Scientist: The target is a transcription factor NusA N-terminal domain-containing protein from an Acidobacteriota bacterium.

Target sequence: MSNEIFQAIEQVGREKGIEVDIIIQAVEDAYAAAAKKYFRTKEDLGAKFDRETGALAVFARKKIVEAVTDPDLEISPDEAQEMALPANEEGMVEIPKPREELAQLGRIAAQAAKQIIFQKVREAERDNVYKEYIPVAHR

Starting binder: MSSFDVEKLREELLRYFEEHPDEYVDQYLAAVFKFVTAAARGEISEEEAEEMLEEIFDYAEERLKEKRQ

Folding the sequences together gives this model.
């Protein structure tokens, strides 16, 4: 039950001078892309990595509109309320995909994440040759 | 021998998959991050990491099938 995944991300970031947020975003993007392909959906899928638990969730983003013309991207206010979905400041809701449906994605998503993480590590090694950009994050 | 202990990492990951059979997505990601970390430290090559990950994933999928009807 430890957050070993986040600890591994932090270790790569420290050793290679990569911002942790860049690694996490790359993994989230790869997982969302794999999910979109697997479900064959036109929905706007995103993924969110929970740094405290190490869990990775998938969700569909939809805009709340009174007259739904595209159900892949839009949801009515009544339906959003029935699902108890909070809207953000832009009127968007995130509709979670059940984890049971995600189990079949596991290997595909992991392969995509592996490829992207290796690419980011190689890119960071070139940036480290550009000298000590890592401390810029201070204030 | 000063090299990375690949067999110990493999055993740790296999145990992780046994302890969390309902969370295979998170388990696959944990394996990726552990082997990517080893490769980034120069302890194994990227090709070795890919080979070990495929073996671990094959094992995990086989164990999952044995637990299901």
């Amino acid at each position: 039950m430890s957050n070993e995944i986040f600890q591994a991300i932090e270790q790569v970031g420290r050793e290679k001078g990569i911002e942790v947020d860049i690694i996490i975003q790359a993994v989230e993007d790869a997982y969302a892309a794999a999910a979109k392909k697997y479900f064959r959906t036109k929905e706007d899928l995103g993924a969110k990595f929970d740094r405290e638990t190490g869990a990775l969730a998938v969700f569909a983003r939809k805009k709340i509109v009174e007259a739904v013309t595209d159900p892949d991207l839009e949801i009515s206010p009544d339906e959003a309320q029935e699902m108890a979905l909070p809207a953000n400041e832009e009127g968007m809701v995130e509709i979670p995909k059940p984890r049971e449906e995600l189990a079949q994605l596991g290997r595909i998503a992991a392969q995509a994440a592996k490829q992207i993480i290796f690419q980011k590590v190689r890119e960071a090694e070139r940036d480290n040759v550009y000298k000590e950009y890592i401390p810029v994050a201070h204030r | 021998m000063s090299s990375f202990d690949v067999e110990k990492l493999r055993e740790e990951l296999l145990r992780y998959f046994e302890e969390h059979p309902d969370e295979y997505v998170d388990q696959y990601l944990a394996a990726v991050f552990k082997f990517v970390t080893a490769a980034a430290r120069g302890e194994i090559s990227e090709e070795e990491a890919e080979e070990m990950l495929e073996e671990i994933f094959d094992y995990a999928e086989e164990r999952l099938k044995e637990k299901r009807q």

Colleague: All the structures and binding outcomes here are computed predictions, not measurements.

Scientist: The first round makes L29V+E46D+A49L, in the binder's second and third helices. What happens?

Colleague: The starting binder cannot be placed reliably on the target, so its contacts are unknown. Predicted binding is reduced. The variant's placement is also uncertain, leaving no contacts to explain the result. The starting sequence remains the template, the best design so far, on which each round builds.

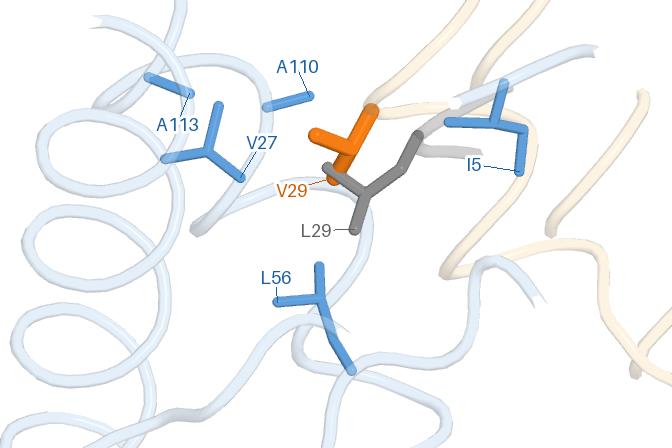
Binder substitution L29V near target I5, V27 and L56, with the old side chain gray, the new one orange and target residues blue. Dashes in these pictures mark polar contacts in a single prediction; some don't hold up in repeat predictions, and the text doesn't count them.

Scientist: What about A30L alone, in the second helix?

Colleague: The alanine has no contacts that can be trusted. Replacing it is predicted to strengthen binding, and this becomes the template. The binder now takes a defined position, with L30 against target E4 and I5. The larger nonpolar side chain probably provides a foothold on that target helix.

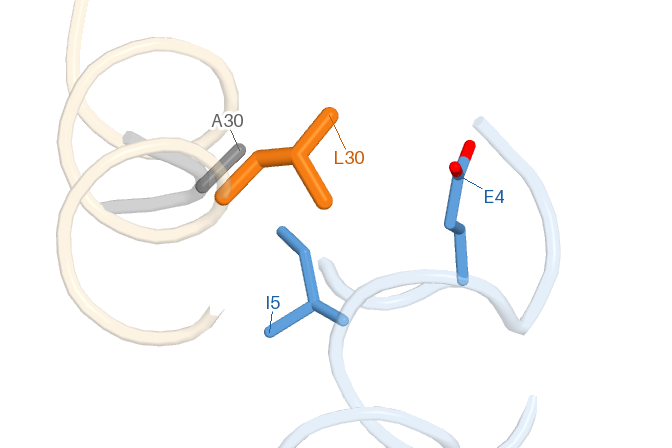
Binder substitution A30L beside target E4 and I5.

Scientist: How does Y28K+R41K+E50N fare?

Colleague: Binder Y28 lies against target G106, R107 and A110, R41 forms a salt bridge with target E15, and E50 touches target K114. Predicted binding is essentially unchanged, so the template stays. K28 keeps only target G106, K41 meets target Q11 and E15 without the bridge, and N50 hydrogen-bonds to target K114. Gains and losses may cancel.

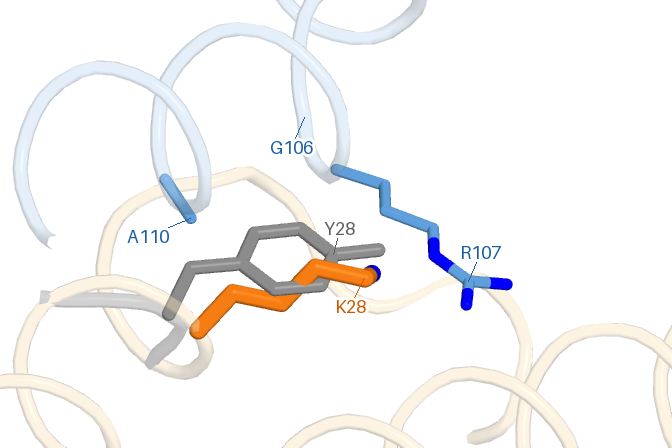
Binder substitution Y28K with target G106, R107 and A110.

Scientist: And E50W, in the third helix?

Colleague: The glutamate rests against target K114. The variant is a poorer predicted binder and is dropped. It no longer has a dependable position on the target. A bulky aromatic ring may fit badly where a smaller polar side chain meets the lysine.

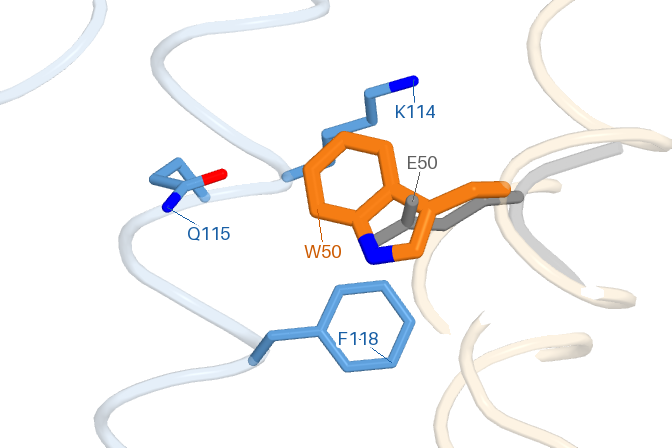
Binder substitution E50W near target K114, Q115 and F118.

Scientist: What does Y24P+Y28H+F57Y do?

Colleague: Binder Y24 grazes target A103, Y28 covers target G106, R107 and A110, and F57 sits on target R107, A110 and Q111. The calculation disfavors the set, and the template stands. P24 contacts target A103, but H28 loses target R107 and Y57 loses target Q111. Thinner coverage of this helix could be responsible, as could proline's backbone constraints.

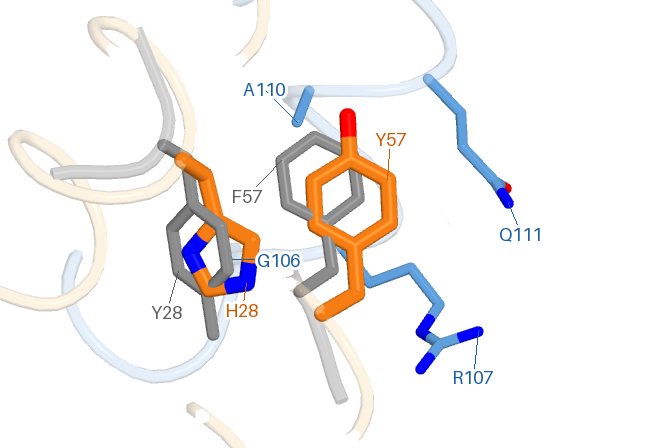
Binder substitutions Y28H+F57Y with target G106, R107, A110 and Q111.

Scientist: What about F33L, in the second helix?

Colleague: The phenylalanine reaches into a nonpolar patch of target I5, A8, I9, I23, V27 and I117. Predicted binding is improved, and leucine enters the template. L33 touches only target A8 and I9, while binder T37 gains contact with target E15 and binder E50 forms a salt bridge with target K114. The smaller side chain may let the helices settle better, despite touching less itself.

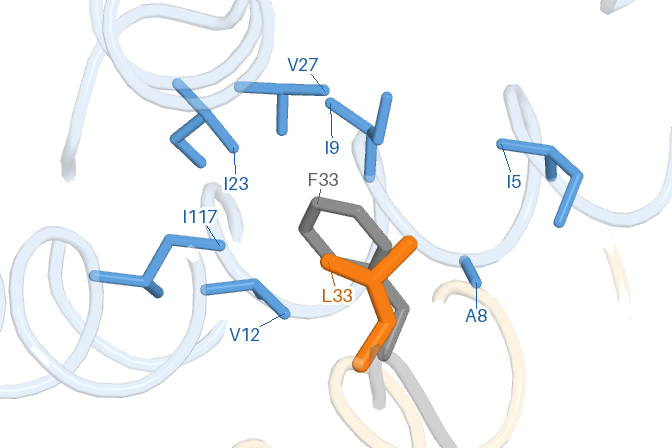
Binder substitution F33L among target I5, A8, I9, I23, V27 and I117.

Scientist: How about L29I+L33W+V36F, along the same helix?

Colleague: Binder L29 contacts target I5, V27 and Y31, L33 contacts target A8 and I9, and V36 contacts target V12 and F118. This combination is predicted to weaken binding greatly and is discarded. No reliable arrangement of the complex emerges. The added aromatic bulk plausibly overfills the interface, though no single substitution can be blamed.

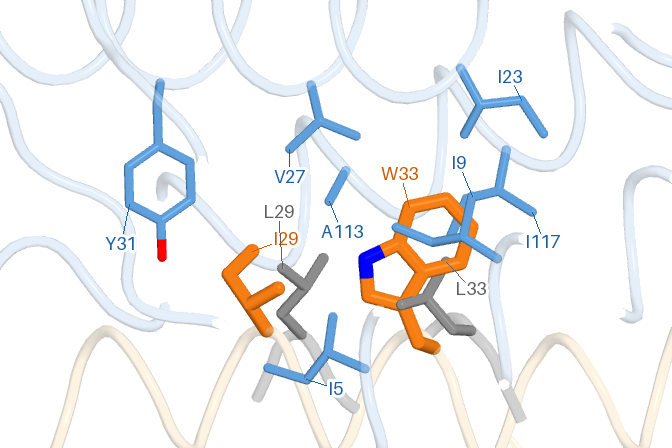
Binder substitutions L29I+L33W near target I5, I9, V27, Y31 and I117.

Scientist: What comes of D26E+Y28Q+A40V?

Colleague: Binder D26 touches target I5, Y28 touches target G106 and R107, and A40 lies against target E15 and K16, its backbone hydrogen-bonding to the lysine. The result is a better predicted binder, and all three carry forward. E26 keeps target I5 and adds contact with target A55, a hydrogen bond to the target's L56 backbone and a salt bridge with its R99. Glutamate's extra reach probably allows this. Q28 hydrogen-bonds to the backbone of target R107 and V40 reaches target V121, so the credit may be shared.

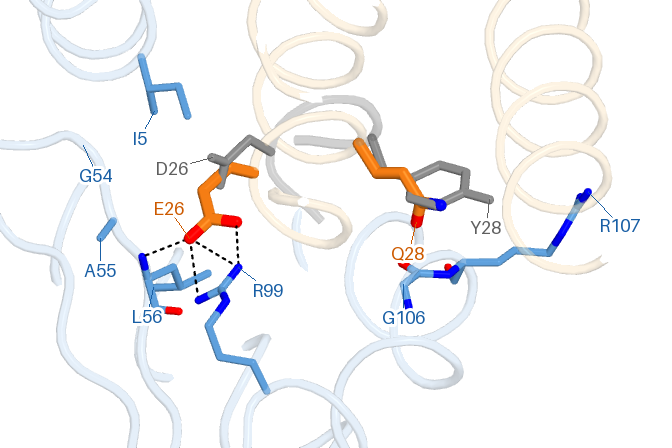
Binder substitutions D26E+Y28Q with target I5, A55, L56, R99, G106 and R107.

Scientist: And V36I+R41K?

Colleague: Binder V36 leans on target F118, and R41 pairs with the charge of target E15. The calculation shows no clear preference, so neither substitution is kept. I36 adds target V12, K114 and I117, while K41 touches target E15 without a salt bridge. Fuller packing may offset the lost pairing.

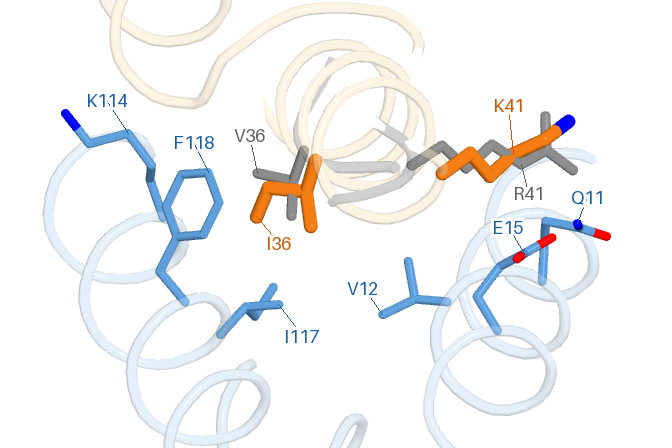
Binder substitutions V36I+R41K with target V12, E15, K114, I117 and F118.

Scientist: What happens with E50T?

Colleague: In this template the glutamate has a salt bridge to target K114. Predicted binding is reduced, so E50 stays. Threonine hydrogen-bonds to the same lysine, which probably does not repay the lost charge attraction. Neutral asparagine is tolerated in the earlier round, but alongside other substitutions and in a template lacking that bridge.

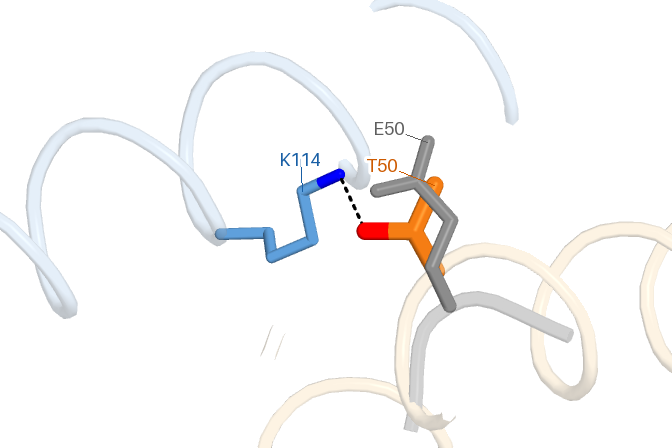
Binder substitution E50T beside target K114.

Scientist: How does E23K+L33F compare?

Colleague: Binder E23, in a loop, just brushes target R99, and L33 sits on target A8 and I9. The pair is disfavored by the calculation and set aside. K23 still skims target R99, now with a like charge, and F33 regains target I23, V27 and I117. The earlier preference for leucine suggests the ring fits less well, though the lysine may contribute.

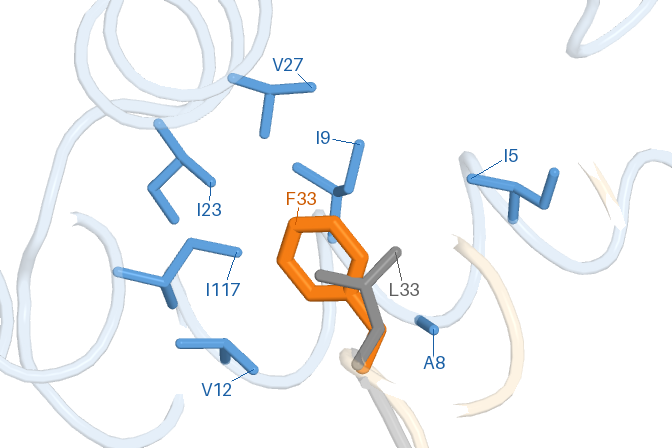
Binder substitution L33F among target A8, I9, I23, V27 and I117.

Scientist: What about L30I+E61I?

Colleague: Binder L30 rests on target I5, and E61, in the third helix, forms a salt bridge with target R107. This is a poorer predicted binder, so the template holds. I30 contacts target E4 and I5, but I61 hardly reaches the arginine. Losing the charge pair is a likely cause, although isoleucine also suits helices less well than leucine.

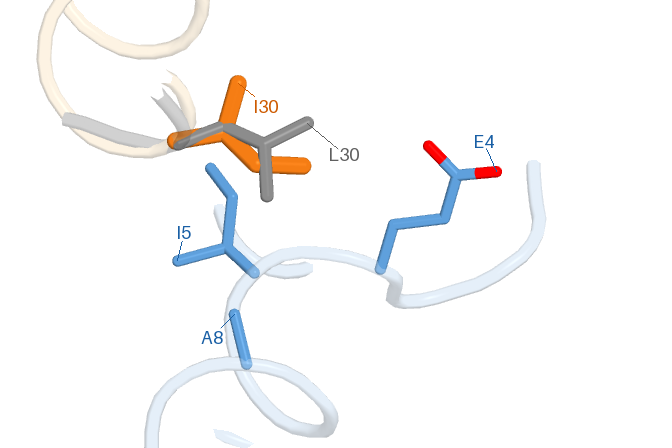
Binder substitution L30I with target E4, I5 and A8.

Scientist: What follows from Y16K+V36I+T37Y?

Colleague: Binder Y16, in the first helix, touches target E4, V36 touches target F118, and T37 touches target E15. The set is predicted to strengthen binding and becomes the template. K16 makes a salt bridge with target E4, I36 spans target V12, I117 and F118, and Y37 lies on target Q11 and V12. Charge matching and broader packing may both help, but their effects cannot be separated.

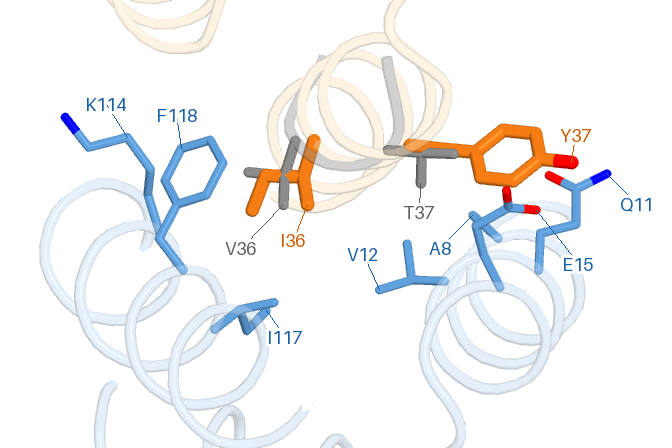
Binder substitutions V36I+T37Y with target Q11, V12, E15, I117 and F118.

Scientist: And E46R+E50P+E54Y, all in the third helix?

Colleague: Binder E46 touches target F118 and pairs with target R122, and E50 contacts target K114. E54 has a salt bridge to target R107 and a hydrogen bond to target Q111. Predicted binding is reduced, and the glutamates stay. R46 finds target E125 but sits near the positive target K16, P50 makes no lasting contact, and Y54 replaces polar bonds with simple packing. This basic surface probably prefers acids, and proline may also distort the helix.

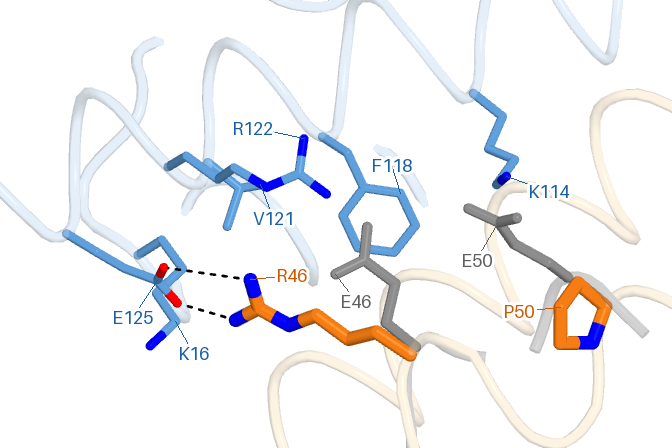
Binder substitutions E46R+E50P near target K16, K114, F118, R122 and E125.

Scientist: What does Q27L+L64Y give?

Colleague: Binder Q27 has no consistent partner on the target, and L64, in the third helix, touches target A103. The calculation favors the pair, and both join the template. L27 likewise has no regular partner, Y64 still touches target A103, and some packing elsewhere is lost. The contacts do not explain this gain.

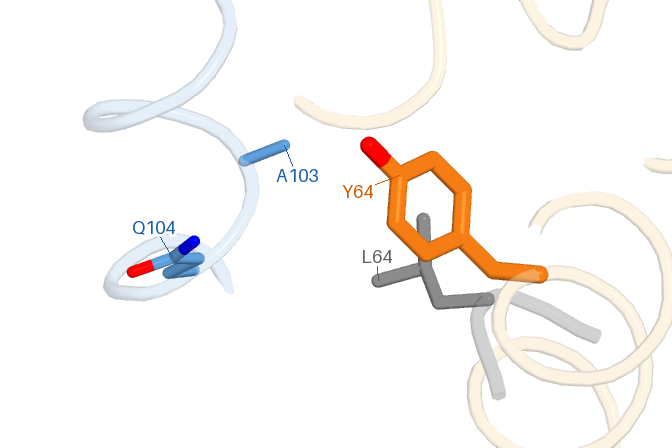
Binder substitution L64Y beside target A103 and Q104.

Scientist: How does E26A+E46K+E61A fare?

Colleague: Binder E26 engages target I5, A55, L56 and R99, while E46 and E61 form salt bridges with target R122 and R107, respectively. The set is predicted to weaken binding and is not kept. A26 only grazes target I5, K46 retains just its packing against target F118, and A61 falls out of contact. Removing acidic partners from the target's arginines is the likely cost.

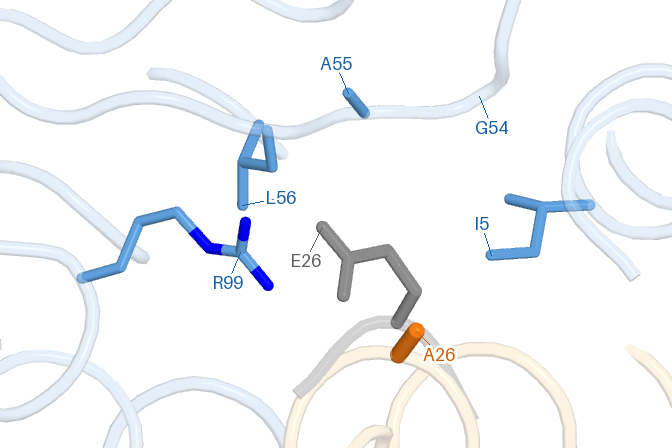
Binder substitution E26A with target I5, A55, L56 and R99.

Scientist: What about D22E, in the loop before the second helix?

Colleague: The aspartate hydrogen-bonds to target R99 through its own backbone. Predicted binding is about the same, so the template keeps D22. Glutamate makes the same bond, which presumably depends little on side-chain length.

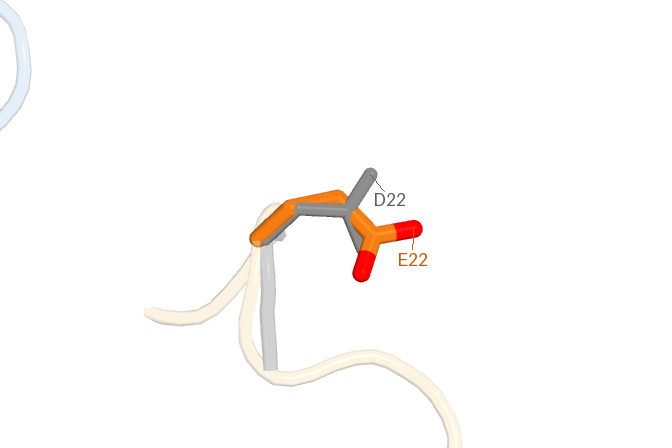
Binder substitution D22E, with no target residue near enough to be drawn.

Scientist: And E26A by itself?

Colleague: The glutamate touches target I5 and A55, bonds to the backbone of target L56 and pairs with target R99. Alanine makes a poorer predicted binder, so E26 stays. Only a glancing contact with target I5 survives, and binder L29 loses target L56. With the substitution isolated, the glutamate's interactions appear to matter in their own right.

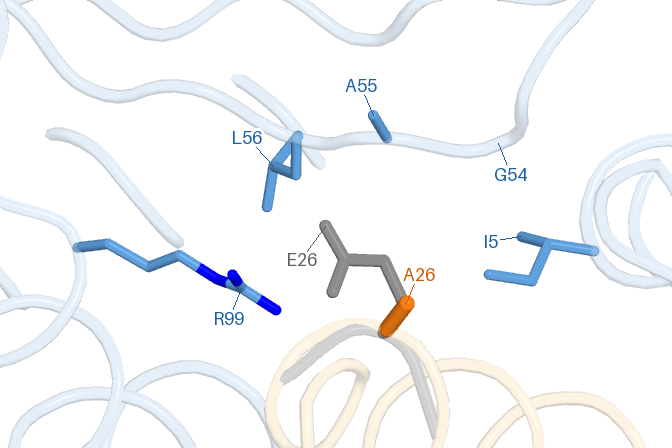
Binder substitution E26A near target I5, G54, A55, L56 and R99.

Scientist: Which design is best overall?

Colleague: The template that emerges from Q27L+L64Y. It carries Y16K+D26E+Q27L+Y28Q+A30L+F33L+V36I+T37Y+A40V+L64Y and is a far better predicted binder than the start, with a confidently modelled interface.

Final binder: MSSFDVEKLREELLRKFEEHPDEYVELQLLAVLKFIYAAVRGEISEEEAEEMLEEIFDYAEERYKEKRQ

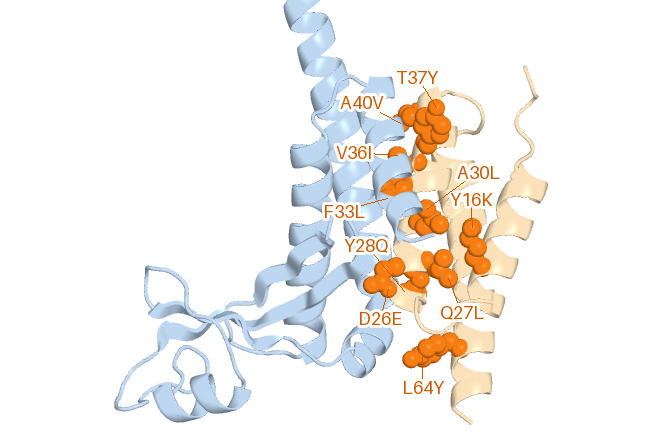
The whole final complex, with the target pale blue, the binder pale orange and side chains that differ from the start as orange spheres.

Scientist: So what does this target want from a binder?

Colleague: The predictions favor a second helix with medium-sized nonpolar side chains. Binder L29, L30 and L33 cover the patch around target I5, A8, I9 and V27, while I36 and V40, flanked by Y37, extend the packing to target V12, I117, F118 and V121. The leucines at 30 and 33 have support from single substitutions, whereas the others are judged only in combinations.

Around that core, they favor complementary charges. Binder E26 reaches target R99 and the L56 backbone, and binder E50 pairs with target K114. Replacing either alone reduces predicted binding. Binder E46 meets target R122, and binder E54, D58 and E61 surround target R107, with F57 packed alongside. Binder K16 and K34 answer target E4, as R41 answers target E15.

The calculation argues against stripping those acids or reversing their charge, and against large aromatics at binder positions 33 and 50. Combinations with phenylalanine at 36 or proline in a helix are also disfavored. As position 33 shows, a side chain that touches more of the target does not necessarily make a better predicted binder.